Biochemist: What surface does this minibinder cover on its target, a bacterial transcriptional regulatory protein?

The target is: MTESDTTKSQTLAAFLGLRGLIVDGTLAPGARVSEPLIVERFGVSRTPARAALAQLAEEGLLAKREKSGYEVKSYTEKDVFQAIEIRGILEGMAARLAADRDVPAATLQKMDSVVLELDDVVGRLTTDSEQTEYVHLNNEFHRLLLDASDSEMLAMSLDRIKALPFGSPNAFVESLTLNHGAVKKVLIMAQEQHRAIVECIRAGNATRAERLAHEHSFCAARYLQLLRAKDEPIPWIAEKAKRASRK

The starting binder is: SMTDEALETIRQVLEALQESLEEYIERGKDTTEVRNLMEWIRMQRDAFRRGEGTPKALRLLKAILIHLRRYGM

Predicted starting complex, target first:
């Protein structure tokens, strides 16, 4: 491994590690994050630490401070619900566009296969290893839906939203540890929605495909409600989420 | 201090990271970035086996695992 490869590997490692700490709440909204802190905490060199911080700021997870350094960007519950709605509108459009074109048979077959694999994973979902498999397969379904739409503009727009900790289709999978039964019911319903979306695309039913994909995005809102029912903090939202829950 | 418990934790974290990345490669996410990260993780495993691993490296490995379980690559 060359010196350049080592620096690039440390940049990716620091980026992923910092993002992990933001998502799980170890680095709370408003927390100061600096180059020296990351070097001290992770043992990476200054150059990869600086690059990772800049990349996270570009993605909206950090905000550059006026004086120097960065802080974890604060988002409100309103921001989270708006991001969920925007994603739903954009994915609804993707489903509509897909239903209005001749989607390659291979793409539809891959979507069918992913839904079947997800059915099996959801039925077995009990541990961290199954959660990882769910995350991968769910990401693949949404990527295939976007591919079927043949829209670079939708892909670019959704990538921006999904970079945020709460903007990914998988943002609330962690809540499985809090209420396995209730979360599993939402996941089973989501599978019926996945199946119906693919059926609508195959049939060319663009209006229904759009409505189903839009509605499907609100599975994230249901996960959030389960967390609030348990009075659990959401890591990327300020600790006074109940104060921020209005409007 | 490298207690038996600490050594088991390190092994479990490294194993989980390896399994997670292998799954991404199996499902068609075999990119230069994923391969470089796997190589870096293998280097960390070797360092821990030689007694050269650090708490800082372990903290980073744990944080990466959190990301992979939540976001994927």
């Amino acid at each position: 491994m060359t010196e350049s490869d080592t620096t690039k590997s440390q940049t990716l490692a620091a980026f992923l590690g910092l993002r992990g700490l933001i998502v799980d709440g170890t680095l709370a909204p408003g927390a100061r994050v600096s180059e020296p802190l990351i070097v001290e905490r992770f043992g990476v060199s200054r150059t990869p630490a600086r690059a990772a911080l800049a990349q996270l700021a570009e993605e909206g997870l950090l905000a550059k401070r006026e004086k120097s350094g960065y802080e974890v960007k604060s988002y409100t519950e309103k921001d989270v619900f708006q991001a969920i709605e925007i994603r739903g509108i954009l994915e609804g459009m993707a489903a509509r566009l897909a239903a209005d074109r001749d989607v390659p048979a291979a793409t539809l077959q891959k979507m069918d296969s992913v839904v079947l694999e997800l059915d099996d994973v959801v039925g077995r979902l009990t541990t961290d290893s199954e959660q990882t498999e769910y995350v991968h397969l769910n990401n693949e379904f949404h990527r295939l839906l976007l591919d079927a739409s043949d829209s670079e503009m939708l892909a670019m727009s959704l990538d921006r939203i999904k970079a945020l900790p709460f903007g990914s289709p998988n943002a609330f999978v962690e809540s499985l540890t809090l209420n396995h039964g209730a979360v599993k019911k939402v996941l089973i319903m989501a599978q019926e929605q996945h199946r119906a979306i693919v059926e609508c695309i195959r049939a060319g039913n663009a209006t229904r495909a759009e409505r189903l994909a839009h509605e499907h995005s609100f599975c994230a809102a249901r996960y959030l409600q389960l967390l609030r029912a348990k009075d659990e903090p959401i890591p990327w939202i300020a600790e006074k989420a109940k104060r921020a829950s209005r409007k | 201090s490298m207690t038996d418990e600490a050594l088991e934790t390190i092994r479990q974290v490294l194993e989980a990271l390896q399994e997670s990345l292998e799954e991404y490669i199996e499902r068609g996410k075999d990119t230069t970035e994923v391969r470089n990260l796997m190589e870096w993780i293998r280097m960390q495993r070797d360092a821990f086996r030689r007694g050269e691993g650090t708490p800082k490296a372990l903290r980073l490995l744990k944080a990466i695992l959190i990301h992979l379980r939540r976001y994927g690559m």

Structural biologist: Mainly a helix near the target's N-terminus and the patches beside it, against which the binder lays its third helix. The complexes are modeled, so every binding outcome is a prediction rather than a measurement.

Biochemist: Binder A63, in helix 3, sits against target G17, L21 and F42. Does the A63L variant hold on as well as before?

Structural biologist: No, it is predicted to hold far less well. Leucine keeps L21 and F42 but loses G17, suggesting that it is too bulky to nestle against the target helix.

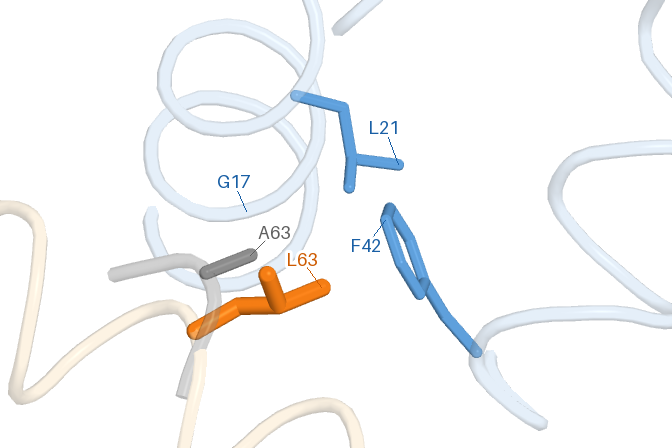
A63L beside target G17, L21 and F42, with the old side chain gray, the new one orange and target residues blue. Here and below, any dashes link polar atoms that lie close in one sampled model; some don't hold up in repeat predictions, and the text doesn't count them.

Biochemist: Binder R69, late in helix 3, grazes target D128, T132 and V135. Does R69M hurt binding?

Structural biologist: Yes, it hurts predicted binding. Methionine still brushes T132 and V135. Losing the positive charge may matter, but such faint contacts explain little.

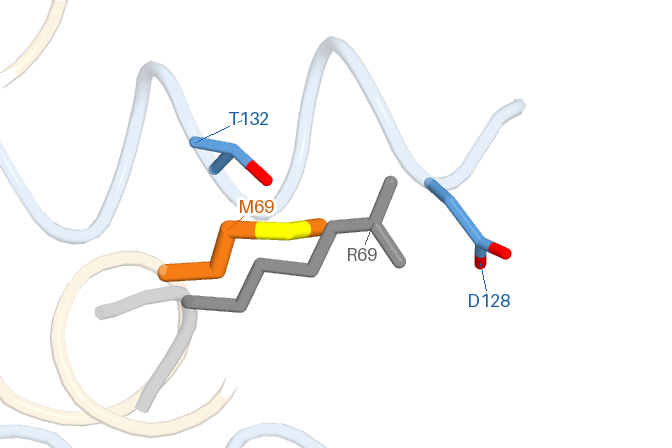
R69M near target D128 and T132.

Biochemist: Binder H67, in helix 3, rests on target L16 and R19. Is binding enhanced by H67S?

Structural biologist: Yes, enhanced in the model, making this the current lead. Serine hydrogen-bonds to R19 and the backbone of L16. The binder shifts, bringing its L68 onto L16, so a smaller residue probably permits closer seating.

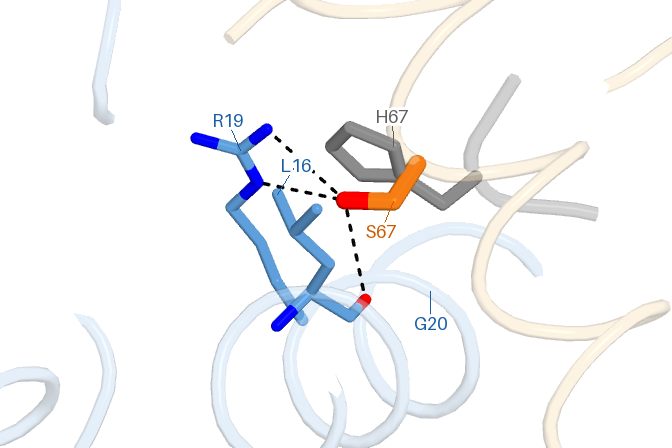
H67S with target L16, R19 and G20.

Biochemist: Binder R27 in helix 1 pairs with target D159, and N36 in helix 2 touches K8 and S9. In helix 3, K56 pairs with target E40 and A57 grazes F42. What happens with R27N/N36A/K56T/A57M?

Structural biologist: Predicted binding decreases. A36 keeps S9, M57 finds no stable partner, and both salt bridges disappear. Their loss is a plausible cause, though no mutation is isolated.

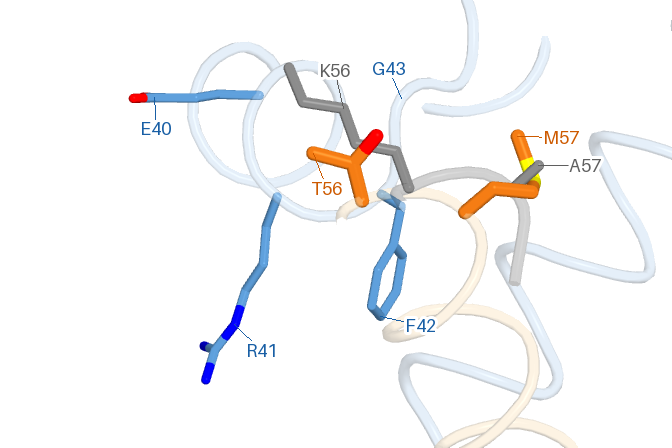
K56T and A57M near target E40, R41 and F42.

Biochemist: Would A63I, at the binder alanine facing target G17, L21 and F42, hurt how it sticks?

Structural biologist: Yes, it's predicted to hurt badly. Isoleucine reaches G20 but leaves F42, the binder shifts, and its K56 loses the E40 salt bridge. The branched side chain probably displaces the helix.

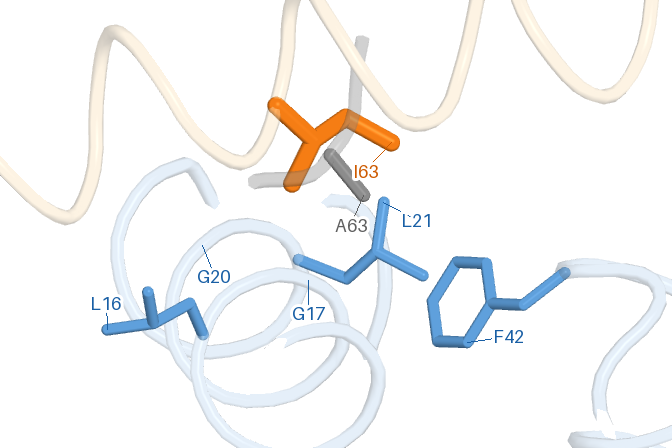
A63I among target G17, G20, L21 and F42.

Biochemist: Binder W40, in helix 2, only skims target S9 and A13. Would W40T tighten or loosen the grip?

Structural biologist: Neither, the predictions suggest. Threonine hydrogen-bonds to S9, perhaps merely replacing a bond to water. The current lead keeps tryptophan.

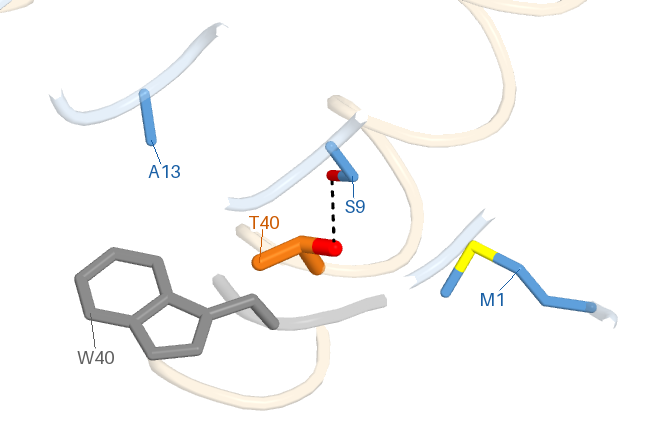
W40T with target M1, S9 and A13.

Biochemist: Binder L60, in helix 3, lies against target A13 and F42. Does the L60I variant hold on as well?

Structural biologist: No, its modeled hold is much weaker. Isoleucine trades A13 for R41, and binder R59 loses its hydrogen bond to the R41 backbone. With size unchanged, branching near the backbone is the likely problem.

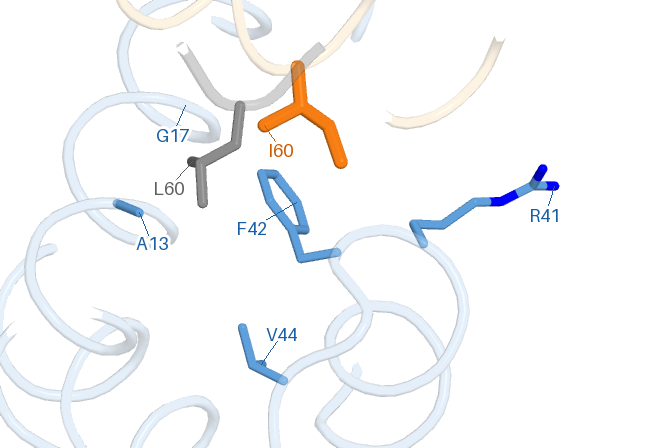
L60I beside target A13, R41 and F42.

Biochemist: In helix 1, binder E19 touches target H136 and E26 lies near the like-charged D147. Binder I66 meets target D24, while S67 bonds to L16 and R19. Does E19L/E26K/I66R/S67A hurt binding?

Structural biologist: No, predicted binding is essentially unchanged, and the current lead stands. L19 keeps H136, K26 removes the like-charge pairing, and R66 forms a salt bridge with D24, but A67 loses serine's hydrogen bonds. Gains and losses may cancel.

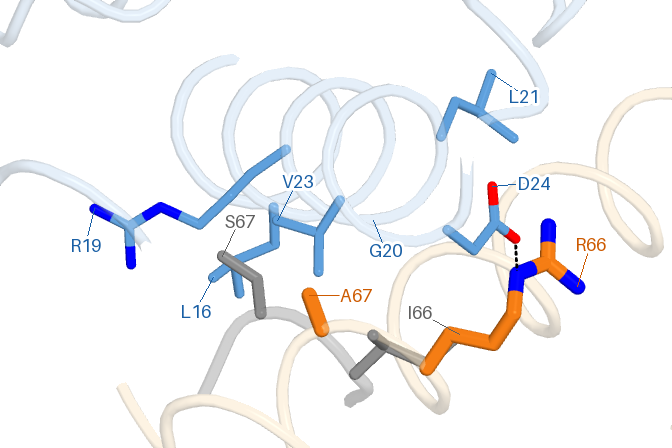
S67A and I66R with target L16, R19 and D24.

Biochemist: Binder E23, in helix 1, touches target R143, K56 pairs with E40, A63 faces G17, and I66 meets D24. Is binding enhanced by E23Y/K56H/A63I/I66N?

Structural biologist: No, greatly diminished in the model. Y23 keeps R143, H56 loses the salt bridge, I63 adds G20, and N66 loses D24. A63I is damaging alone, so it probably contributes, though the others may too.

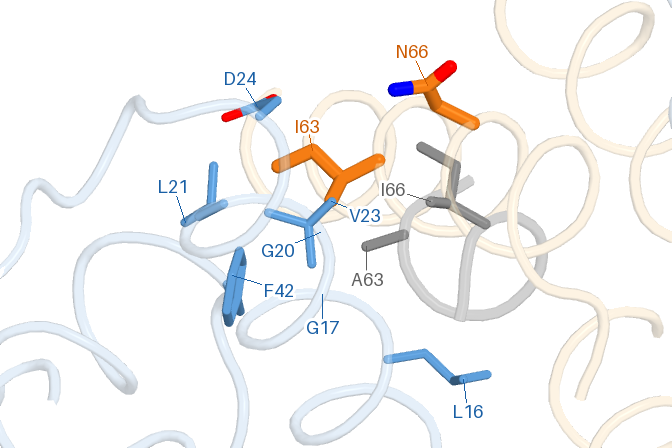
A63I and I66N near target G17, G20, L21 and D24.

Biochemist: Binder I64, in helix 3, covers target A13 and L16. What happens to binding with I64W?

Structural biologist: Computed binding decreases. Tryptophan keeps both and hydrogen-bonds to the A13 backbone, but binder L37 loses A13 and K56 loses its salt bridge. Accommodating the large ring seems to disturb other contacts.

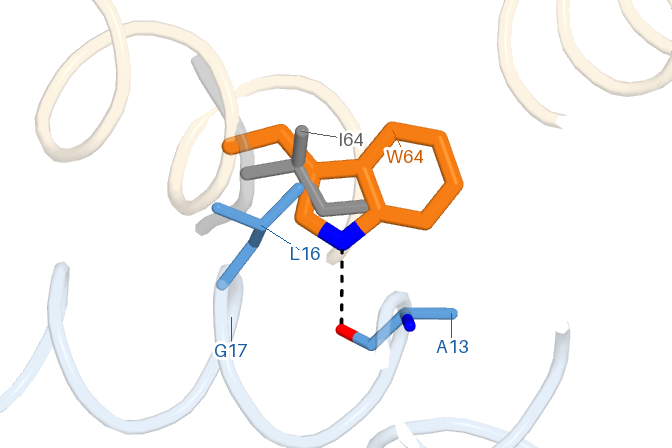
I64W against target A13, L16 and G17.

Biochemist: Would A63T, again at the binder position over target G17, L21 and F42, hurt how it sticks?

Structural biologist: Yes, it's predicted to hurt, though less than leucine or isoleucine. Threonine retains those contacts and adds G20. The trend suggests that the penalty grows with bulk here.

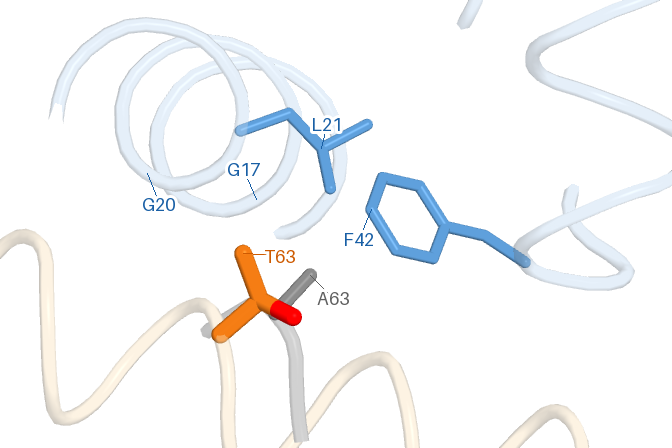
A63T among target G17, G20, L21 and F42.

Biochemist: Binder S67 hydrogen-bonds to target R19 and the L16 backbone. Would S67N tighten or loosen the grip?

Structural biologist: Neither is expected, so serine stays. Asparagine still touches L16 and bonds to R19, but lacks the backbone bond. That bond looks dispensable when the residue remains fairly compact.

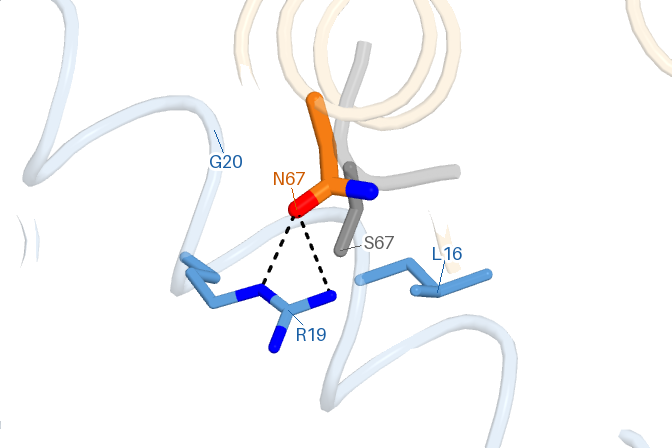
S67N with target L16, R19 and G20.

Biochemist: Binder Y71, at the end of helix 3, rests on target R19, V23 and P165. Does the Y71F variant hold on as well?

Structural biologist: Yes, and even better by prediction, so it becomes the current lead. Phenylalanine keeps those contacts and adds L164. Without the hydroxyl, the ring probably settles more easily into this largely nonpolar pocket.

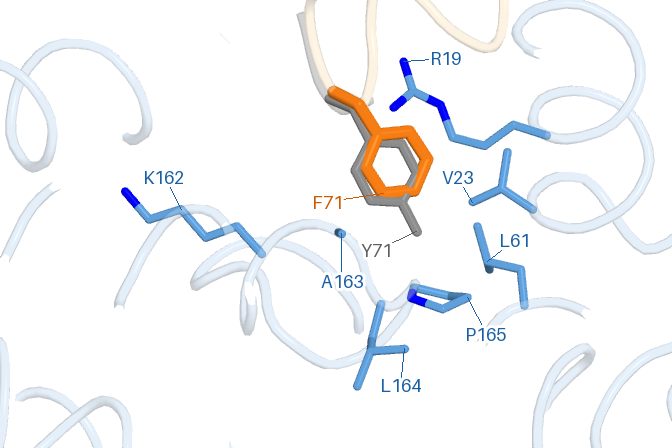
Y71F beside target R19, V23, L164 and P165.

Biochemist: Binder E19 grazes target H136, while binder L60, I64 and L68 together cover target A13, L16 and F42. Does E19D/L60D/I64V/L68S hurt binding?

Structural biologist: Yes, it severely hurts predicted binding. The binder cannot be placed reliably, so its new contacts are unknown. Shrinking the hydrophobic face and putting a charge in it is the likely cause, but individual effects cannot be separated.

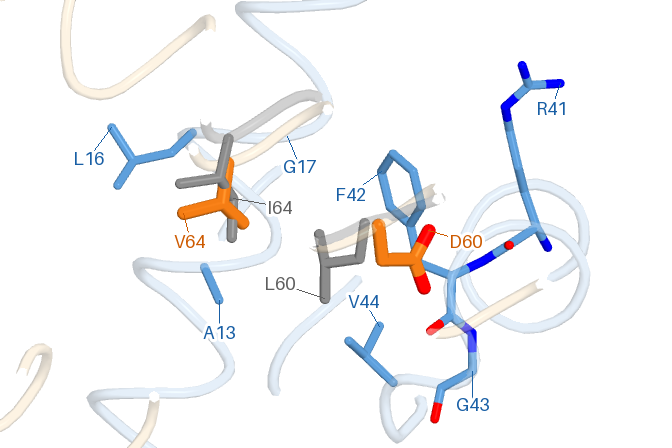
L60D and I64V laid onto the earlier design's pose, near target A13, L16 and F42.

Biochemist: Binder F71 contacts target R19, V23, L164 and P165. Is binding enhanced by F71E?

Structural biologist: No, diminished in the model. Glutamate retains R19 and V23 but loses L164 and P165. A negative charge near the arginine apparently cannot replace the ring's packing.

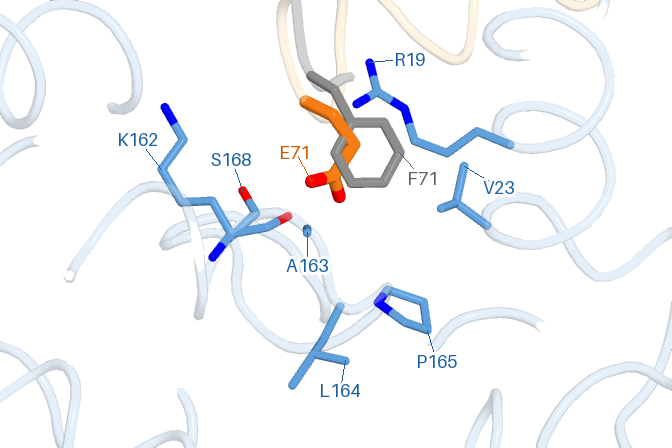
F71E with target R19, V23, L164 and P165.

Biochemist: Binder R69 has no lasting target contact in the current lead. What happens with R69K?

Structural biologist: Predicted binding stays put, and arginine is kept. Lysine just brushes target T132 and V135. Given the methionine result, positive charge may be useful here, although no salt bridge accounts for it.

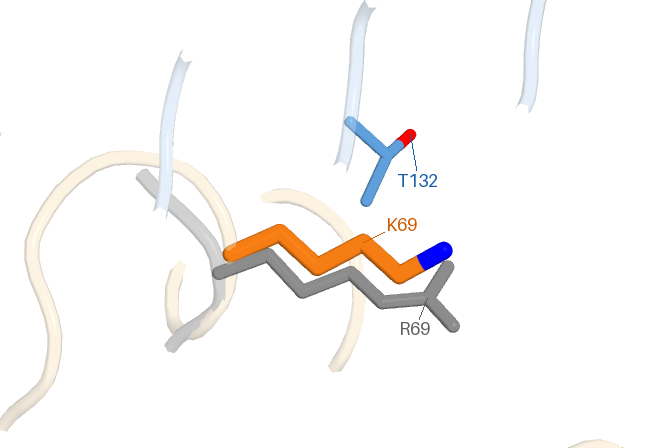
R69K near target T132.

Biochemist: Binder M43, in helix 2, skims target M1. Binder I64 covers A13 and L16, S67 bonds to L16 and R19, and F71 reaches L164. Would M43Q/I64V/S67H/F71Y hurt how it sticks?

Structural biologist: Yes, it's predicted to hurt greatly. Q43 and V64 keep their partners, but H67 loses the L16 backbone bond, Y71 gives up L164 despite gaining hydrogen bonds, and the binder shifts. Reversing two favorable mutations probably explains much of this.

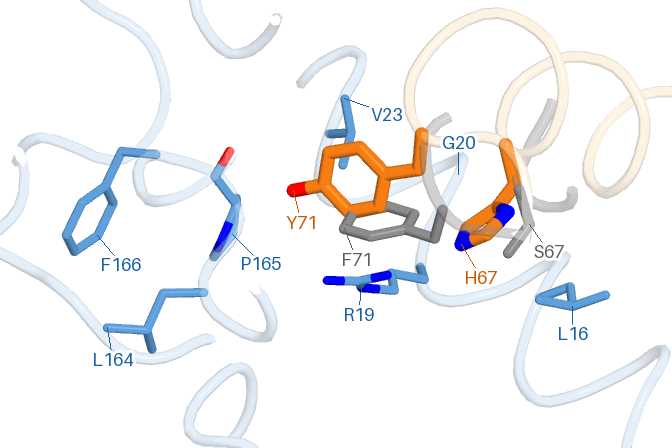
F71Y and S67H beside target L16, R19, L164 and P165.

Biochemist: Binder A16, in helix 1, has no stable partner. In helix 2, N36 touches target M1, D5 and S9, and L37 touches L12. Binder R70 meets target V23 and P165 and pairs with E174. Would A16L/N36E/L37F/R70H tighten or loosen the grip?

Structural biologist: Tighten it, by prediction, and all four join the current lead. F37 spreads across target S9, L12, A13 and L16. H70 exchanges the E174 salt bridge for a hydrogen bond and adds S168 and W236. Binder L16 only grazes H136, and E36 sits near the like-charged D5. Broader packing plausibly helps, but no single mutation can take the credit.

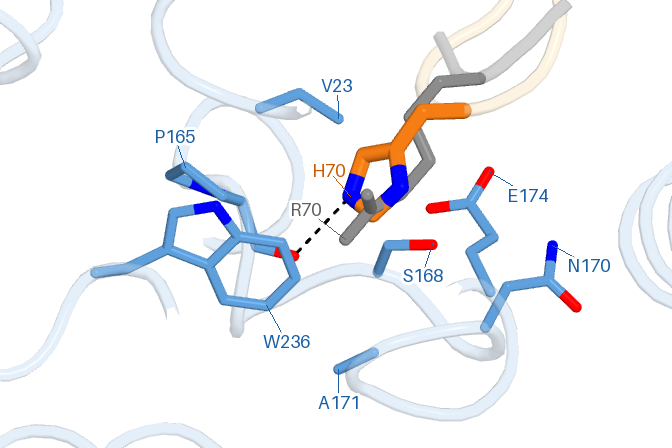
R70H among target V23, P165, S168, E174 and W236.

Biochemist: Which design comes out best overall?

Structural biologist: The one carrying A16L/N36E/L37F/H67S/R70H/Y71F. It is predicted to bind far better than the start, with a confidently modeled interface.

Its sequence is: SMTDEALETIRQVLELLQESLEEYIERGKDTTEVREFMEWIRMQRDAFRRGEGTPKALRLLKAILISLRHFGM

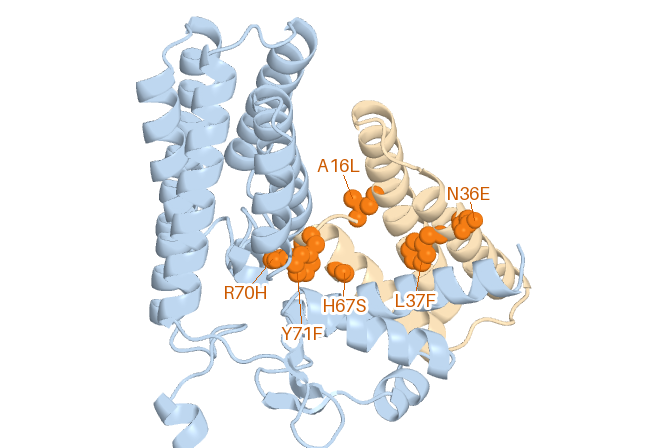
The whole final complex, with the target pale blue, the binder pale orange and side chains that differ from the start as orange spheres.

Biochemist: So what does this target want from a binder?

Structural biologist: The predictions favor a closely seated helix 3, with binder L60, I64 and L68 forming a hydrophobic face over target A13, L16 and F42. They favor alanine at 63, opposite target G17, a compact residue such as serine at 67, and phenylalanine at 71, against target L164 and P165. Binder F37 and H70, and K56 beside target E40, also look useful, though only combined mutations support them.

They disfavor extra bulk at 63, isoleucine at 60, tryptophan at 64, methionine at 69, glutamate at 71, and making the hydrophobic face polar. Close fit appears to matter more here than an added hydrogen bond.